# A nanobody against an L,D-TPase catalytic domain

Target, an L,D-TPase catalytic domain-containing protein from Alphaproteobacteria: MGRTFPCSIGRGGIVPARAKREGDGATPDGTHRIVGMLYHPARLTPPADWALPTAPSGGWSDDSADPDYNLMVRLPHGHSHERLQRPDPLYDLILITDWNWPQAEPGRGSAIFLHTWRRPRFPTAGCVAFARADLLWIARRIKHRTRLIIRR

Starting nanobody: QWQLVESGGGLVQAGGSLRLSCTASGFSVGFLVNGWYRQTAGNEREWVAAIYNSGDTKYADSVKGRFTISRDNAKNTVYLQMNSLKPEDTAVYYCAARSVFMRSIGGGFDYWGQGTPVTVSS

In silico complex, binder last:
Amino acid sequence: MGRTFPCSIGRGGIVPARAKREGDGATPDGTHRIVGMLYHPARLTPPADWALPTAPSGGWSDDSADPDYNLMVRLPHGHSHERLQRPDPLYDLILITDWNWPQAEPGRGSAIFLHTWRRPRFPTAGCVAFARADLLWIARRIKHRTRLIIRR
Amino acid sequence: QWQLVESGGGLVQAGGSLRLSCTASGFSVGFLVNGWYRQTAGNEREWVAAIYNSGDTKYADSVKGRFTISRDNAKNTVYLQMNSLKPEDTAVYYCAARSVFMRSIGGGFDYWGQGTPVTVSS
Repeated sequence: MGRTFPCSIGRGGIVPARAKREGDGATPDGTHRIVGMLYHPARLTPPADWALPTAPSGGWSDDSADPDYNLMVRLPHGHSHERLQRPDPLYDLILITDWNWPQAEPGRGSAIFLHTWRRPRFPTAGCVAFARADLLWIARRIKHRTRLIIRR
Repeated sequence: QWQLVESGGGLVQAGGSLRLSCTASGFSVGFLVNGWYRQTAGNEREWVAAIYNSGDTKYADSVKGRFTISRDNAKNTVYLQMNSLKPEDTAVYYCAARSVFMRSIGGGFDYWGQGTPVTVSS
């Protein structure tokens, strides 16, 4: 009784996890865990009881030189980062994987998120993107630490 | 619509006890680092205690041995048991939380309640 969803992956395709590097545009293969769920509280009702609201001051560091590399940070922040509340809907719902987390090895890549897509099937920089309704359906049914398997 | 709502504040005589409660809605406290802060008029908020998602606790020196932070995940509630209260404990007490995805202690808190006043009379 499985359900199939269209998704986008990194423009660099799926690579072996050991070969994944920051900035390569690739999605790392293998078994990962979903360790967090974030939502925009002005745009969504929380999909599950373990979901946390994003804040306007919320960011995620993608700078390998940052002591907080691949962690959530409070803005303003002195290193390269993404803003977790965006004017577009991309981060209205985020599932966080355990890729290179919590003890991030510099250069191995920032967290691979599951998030909503900009346009259907438009490639990402490494994250896995879904239509909003599909990601919501998934988010309501998964548990903390659900396994995510990425295969070629 | 997430919230943190404090309760249990009030007037108590020095040497007495109060238990503060912080009930969350819209998210589960078990996935967070939870803390208590307090504030007197004209001053910045002062950290009091924290409980980590592991269950580990930490306290400010001014309250060690007198205050105990705890969490009941089934009730989605964080507690501060305050014993041997002193007049200098008089403040508005705030429940706070942060994501486990933030760097640990010293990084501050992003989710705050509205506060519950505590007055300790001599």

The binder's CDR1 loop lies against target Asp49, Trp50, Leu52 and His144. Its CDR3 loop covers a hydrophobic strand surface around target Met72, reaching Asp68, Arg74 and Pro53.

All structures and binding outcomes here are computed, not measured. Numbering is sequential along each chain and follows no antibody scheme. Each step edits the best binder so far, called the reference.

## The hydrophobic patch and its flanking loops

Q: Which binds more strongly, the reference or a variant with Phe101→Thr and Tyr111→Met?

A: The reference, by prediction. Binder Phe101 rests against target Val35, Gly36, Trp60, Met72, Ile96 and Trp101, while binder Tyr111 touches target Pro53 and hydrogen-bonds to its backbone. The variant cannot be placed reliably, but losing both rings plausibly costs packing.

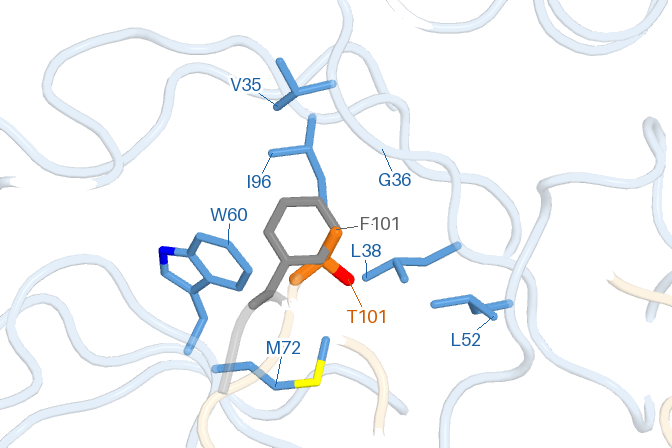
Phe101→Thr overlaid on the reference pose, with the old side chain gray, the new one orange, and target residues including Trp60, Met72 and Ile96 blue. The close-ups each come from a single predicted structure, whose polar contacts are dashed; a bond that most other predictions lack is treated as absent in the text.

Q: Do Phe27→Asn, Leu32→Tyr, Arg103→Tyr and Phe109→Asp make binding tighter, looser or the same?

A: Looser, as modelled. Binder Phe27 and Leu32 normally meet target Leu52, binder Arg103 forms a salt bridge with target Asp68, and binder Phe109 grazes target Arg74. The new contacts are uncertain, though asparagine is less hydrophobic and tyrosine cannot replace the charge.

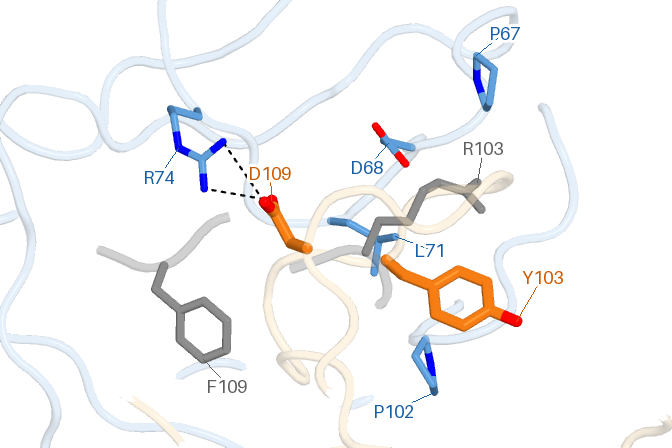
Arg103→Tyr and Phe109→Asp, with target Pro67, Asp68, Leu71 and Arg74.

Q: Suppose Ser28→Gly, Leu32→Asn, Gly108→Tyr and Tyr111→His are introduced. Is binding predicted to drop?

A: Yes, it is predicted to drop, and no dependable pose emerges. Flexible glycine may loosen the stretch where binder Ser28 hydrogen-bonds to target Asp49. Asparagine and histidine may also suit the nonpolar target Leu52 and Pro53 less well.

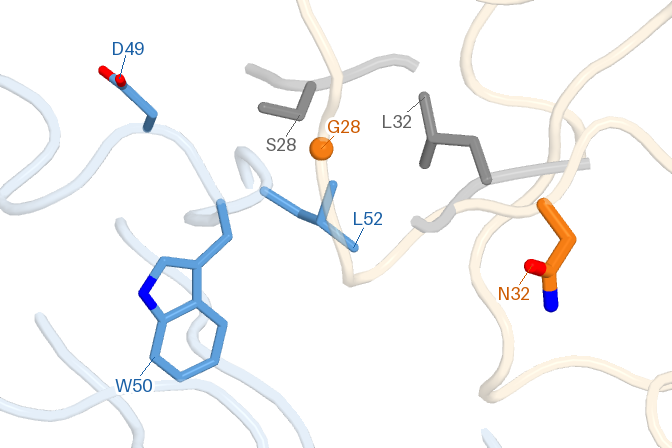
Ser28→Gly and Leu32→Asn, with target Asp49, Trp50 and Leu52.

Q: Compare the Met102→Val, Arg103→Ile variant with the reference: which binds more tightly?

A: The reference is expected to. Binder Met102 lies along target Met72, Val73 and Arg74, while binder Arg103 reaches target Asp68 and the Pro67 backbone. The new arrangement is unclear, but these shorter, branched residues give up reach and a positive charge.

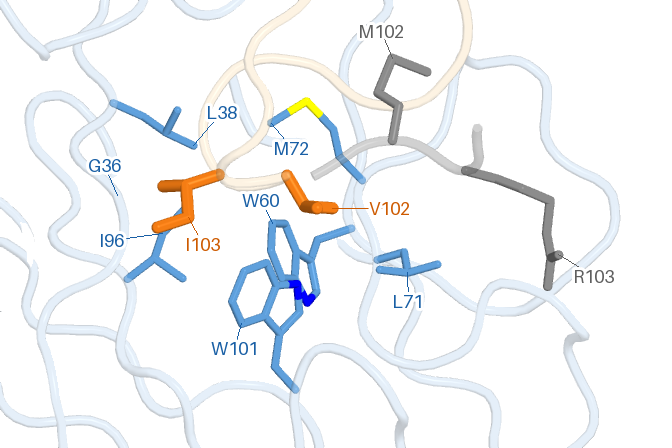
Arg103→Ile and Met102→Val overlaid on the reference pose, with target Trp60, Leu71 and Met72.

Q: Would Ser28→His, Ser99→Trp, Arg103→Asn and Tyr111→Leu change how the nanobody binds?

A: Yes, it is predicted to bind more weakly. Tryptophan may crowd target Met72, where the small binder Ser99 sits. The side chains that bond to target Asp68 and Pro53 also go. Without a trustworthy pose, the cause stays open.

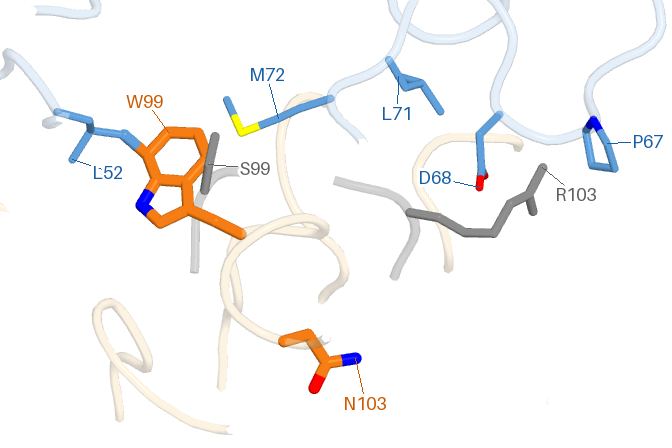
Ser99→Trp and Arg103→Asn, with target Leu52, Asp68 and Met72.

Q: Plainly, do Phe101→Met and Phe109→Asp help or harm?

A: Neither, really: predicted binding is about level, so the reference stays. Although the variant's placement is uncertain, flexible, hydrophobic methionine may stand in for the ring near target Trp60 and Ile96. Binder Phe109, which only brushes target Arg74, has little contact to lose.

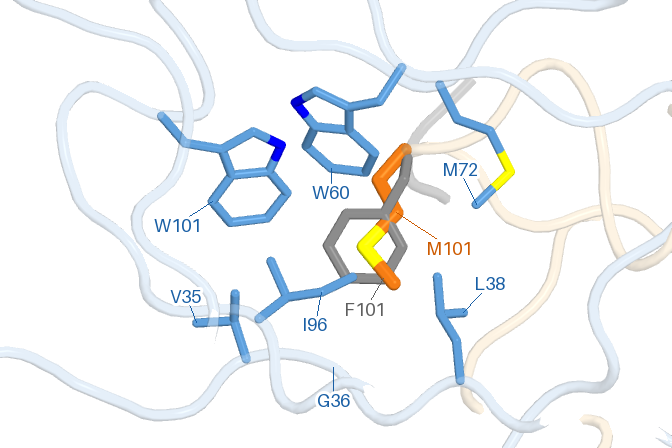
Phe101→Met overlaid on the reference pose, with target Val35, Trp60, Met72 and Ile96.

## Around target Trp50 and Arg74

Q: Rank a variant with Phe31→Tyr and Met102→Tyr against the reference: which is stronger?

A: The variant is predicted to be stronger and becomes the reference. Binder Tyr31 keeps the packing against target Trp50 and His144, and binder Tyr102 keeps target Met72 and Val73 but leaves Arg74. Binder Gly107 gains a backbone hydrogen bond to that arginine, and binder Tyr111 gains contact with target Leu52. CDR3 may settle better, though neither edit can be credited alone.

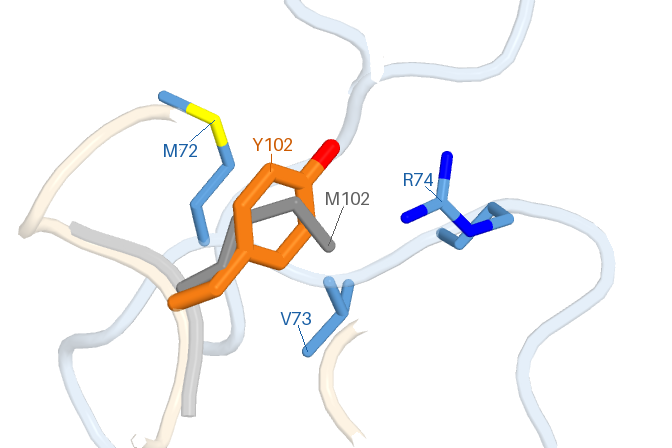
Met102→Tyr, with target Met72, Val73 and Arg74.

Q: What is the verdict on Ser28→Glu, Tyr31→Asp, Phe101→Tyr and Phe109→Tyr: tighter, looser or the same?

A: Far looser, by prediction, with no reliable pose. Glutamate may repel target Asp49, and aspartate removes the ring that meets target Trp50 and His144. The hydroxyl added at binder position 101 may also be costly to bury in the hydrophobic patch.

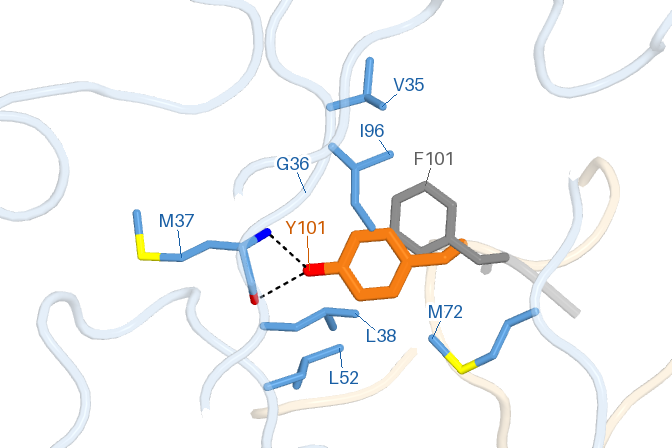
Phe101→Tyr, with target Val35, Gly36, Met72 and Ile96.

Q: With Arg98→Ile and Tyr102→Arg, is binding expected to fall?

A: Yes, a fall is predicted. Binder Arg98 has no steady target contact, so any effect there may be indirect. The new geometry is unresolved, but replacing binder Tyr102 trades a ring on target Met72 and Val73 for a charge that target Arg74 could repel.

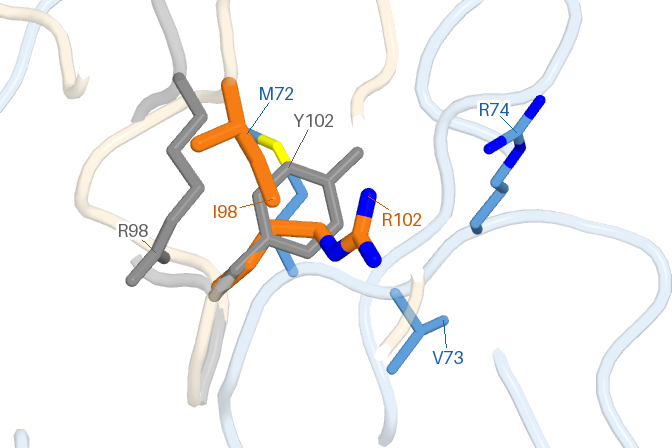
Tyr102→Arg and Arg98→Ile, with target Met72, Val73 and Arg74.

Q: Which holds the target more tightly, the reference or a variant with Ser28→Val and Gly108→Asn?

A: The variant, by a large predicted margin, and both edits carry forward. Binder Val28 exchanges serine's hydrogen bonds to target Asp49 for packing against Asp49 and Trp50. Where glycine scarcely meets target Arg74, binder Asn108 makes a backbone hydrogen bond to it. Added nonpolar contact, a steadier loop or both could explain the gain.

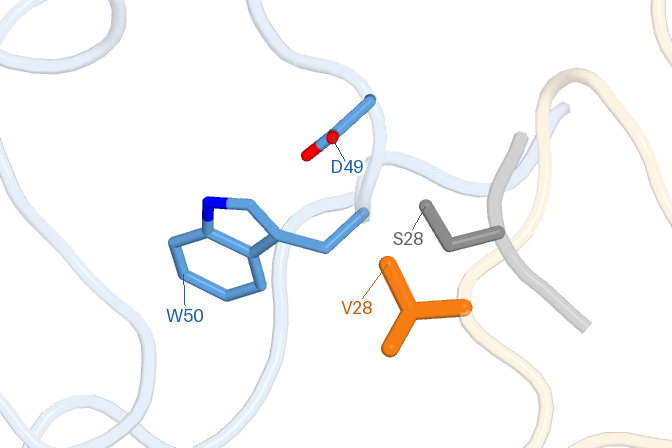
Ser28→Val, with target Asp49 and Trp50.

Q: Would Phe27→Asn and Asn108→Asp make any difference to binding?

A: Yes, modelled binding is much weaker. Binder position 27 leaves target Leu52 to touch target Asp49 and pair with its backbone, while binder Val28 loses its contact with that aspartate. Binder Asp108 keeps the backbone bond to target Arg74. This suggests lost CDR1 packing as the cause, though the added charge may matter too.

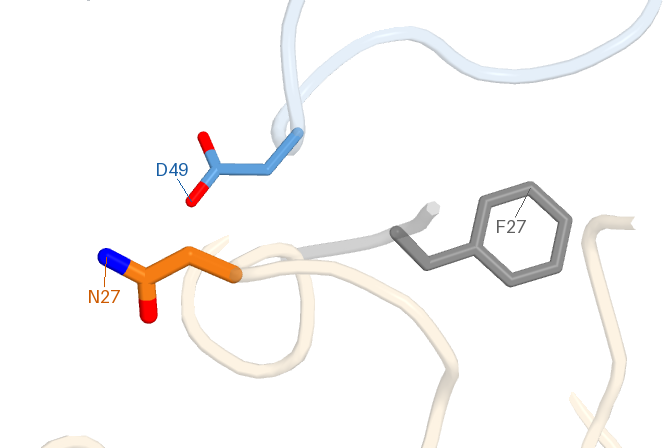
Phe27→Asn beside target Asp49, with the reference overlaid on the new pose.

Q: Do Val29→Leu, Asp56→Ser, Ser104→Val and Gly106→Glu help or harm?

A: They help predicted binding greatly, and all four enter the reference. Binder Glu106 forms a salt bridge with target Arg74, where glycine has no steady contact. The other three positions lack steady contacts before and after. The charge pair is the visible explanation, but indirect effects of those three cannot be excluded.

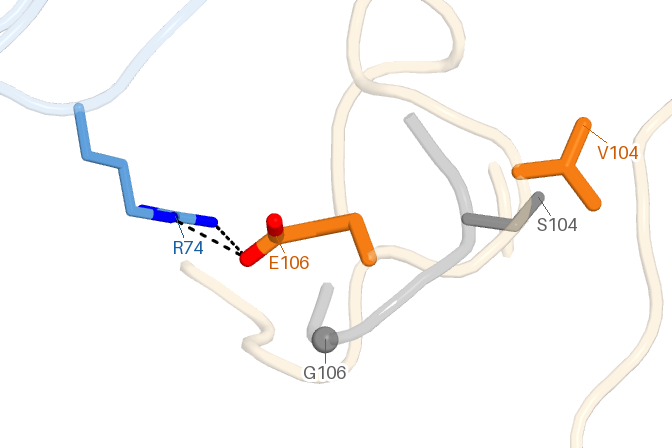
Gly106→Glu and Ser104→Val, with target Arg74.

## The aromatic contacts of CDR1 and CDR3

Q: Which ranks as the stronger binder, the reference or a variant with Tyr31→Arg and Tyr111→Leu?

A: The reference, by a wide computed margin. The edits remove one ring from target Trp50 and His144 and another from target Pro53. The variant has no clear placement, but flat aromatic faces probably fit these ring-bearing residues better.

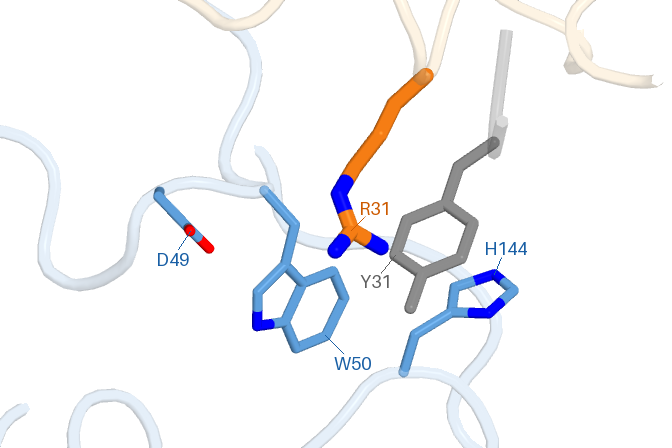
Tyr31→Arg, with target Asp49, Trp50 and His144.

Q: Is binding tighter, looser or unchanged with Leu32→Asp, Phe101→Tyr, Arg103→Ala and Tyr111→Arg?

A: Much looser, as predicted. Charges replace the side chains that cover target Leu52 and Pro53, the central ring gains a hydroxyl, and alanine cannot bridge to target Asp68. Any of these could contribute, and the pose is too uncertain to separate them.

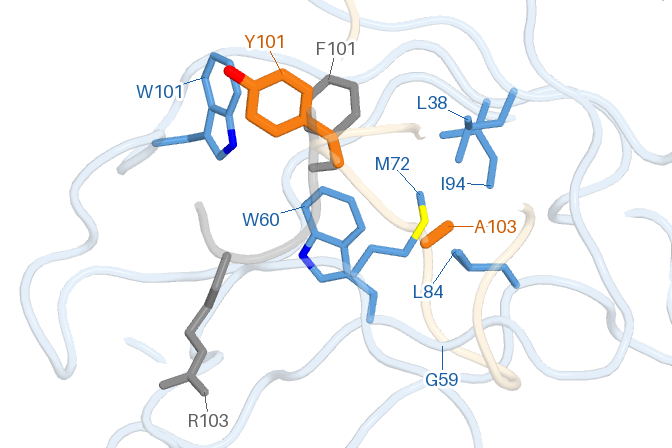
Phe101→Tyr and Arg103→Ala overlaid on the reference pose, with target Trp60, Met72 and Trp101.

Q: Assume Gly26→Ala, Tyr31→Asn, Ser99→Arg and Asn108→Phe are made. Does predicted binding drop?

A: Yes, it is predicted to drop sharply. Binder Gly26 only skims target Asp49 and Ala51. Likelier causes are losing the ring on target Trp50, crowding target Met72 with arginine, or disturbing the backbone bond to target Arg74, though no firm pose confirms this.

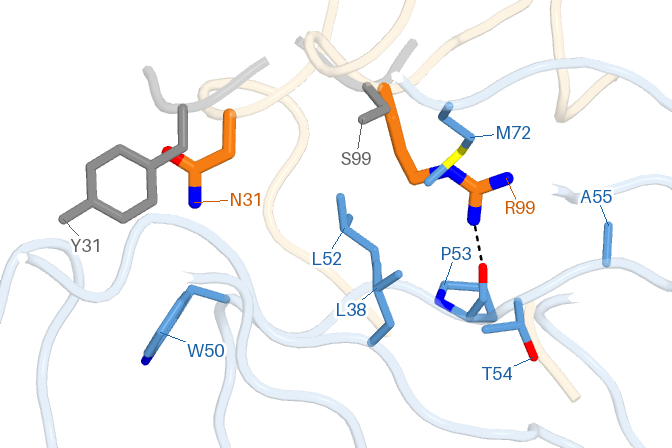
Ser99→Arg and Tyr31→Asn, with target Trp50, Leu52 and Met72.

## The charged edge at target Asp68 and Arg74

Q: Set Phe27→Met, Tyr31→Arg, Arg103→Pro and Glu106→Asp against the reference: which design binds more tightly?

A: The reference, by far, in the prediction. Binder Met27 keeps target Leu52 and gains a backbone bond to Asp49 but loses Pro53. Binder Arg31 keeps target His144 but loses Trp50. Binder Pro103 touches target Asp68 and Leu71 without a salt bridge, and binder Val100 leaves target Trp101. Binder Asp106 still pairs with target Arg74, so the losses elsewhere probably dominate.

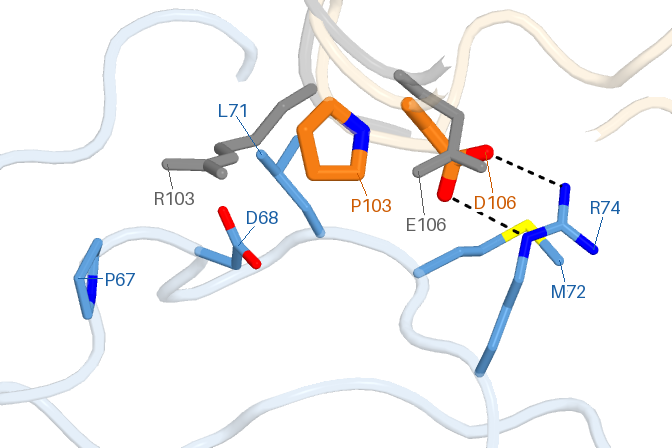
Arg103→Pro and Glu106→Asp, with target Asp68, Leu71 and Arg74.

Q: Would the nanobody bind any differently with Arg103→Leu and Asp110→Glu?

A: Yes, far more weakly, as modelled. In the reference, binder Arg103 and Asp110 form salt bridges with target Asp68 and Arg74, respectively. Leucine cannot make the first, and the longer glutamate may misalign the second, although the variant's contacts are unknown.

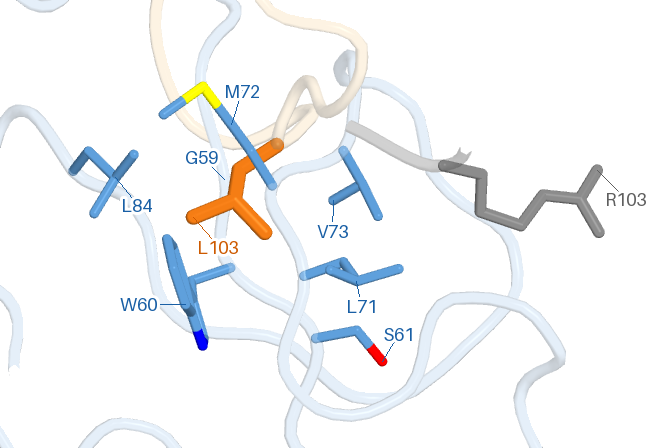
Arg103→Leu overlaid on the reference pose, with target Trp60, Leu71 and Met72.

Q: Put simply, do Arg103→Tyr and Tyr111→Val help or harm?

A: They harm predicted binding severely, leaving no convincing pose. Tyrosine might mimic arginine's packing against target Pro67 and Leu71, but not its charge pairing with Asp68. Valine also offers target Pro53 less surface than a ring does.

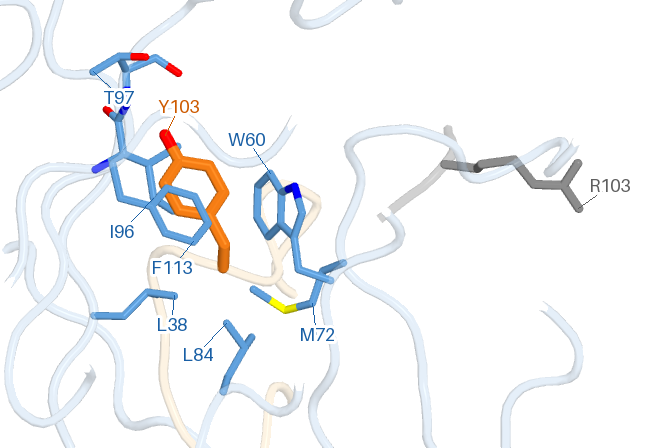
Arg103→Tyr overlaid on the reference pose, with target Trp60, Met72 and Ile96.

## The whole interface

The best design carries Ser28→Val, Val29→Leu, Phe31→Tyr, Asp56→Ser, Met102→Tyr, Ser104→Val, Gly106→Glu and Gly108→Asn. It is predicted to bind far better than the start, with a confidently modelled interface.

Final sequence: QWQLVESGGGLVQAGGSLRLSCTASGFVLGYLVNGWYRQTAGNEREWVAAIYNSGSTKYADSVKGRFTISRDNAKNTVYLQMNSLKPEDTAVYYCAARSVFYRVIEGNFDYWGQGTPVTVSS

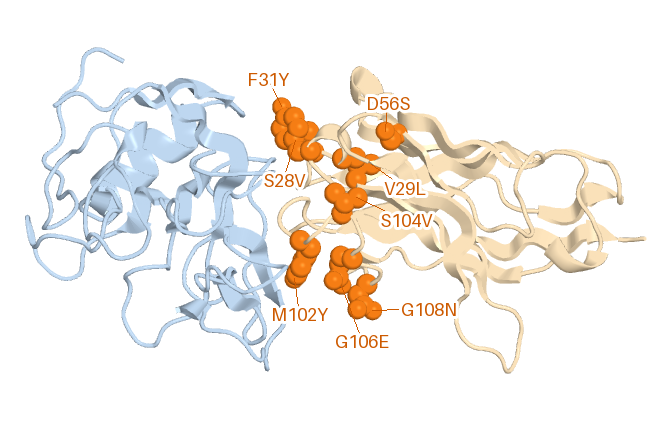
The final complex, with the target pale blue, the binder pale orange and side chains that differ from the start as orange spheres.

The predictions favor a hydrophobic center with complementary charges at its edge, although every step combines edits, so individual preferences are inferred. Binder position 101 suits a large nonpolar side chain, phenylalanine or possibly methionine, flanked by a small Ser99 and an aromatic Tyr102. Binder Phe27, Val28, Tyr31, Leu32 and Tyr111, with framework Trp2, supply aromatic and aliphatic cover for the target loop from Asp49 to Pro53.

At the edge, the predictions favor binder Arg103 opposite target Asp68, and binder Glu106, Asp110 and the Asn108 backbone around target Arg74. They disfavor designs that remove Arg103, put threonine or tyrosine at 101, enlarge position 99, or replace the rings at 27, 31 and 111 with smaller or charged side chains.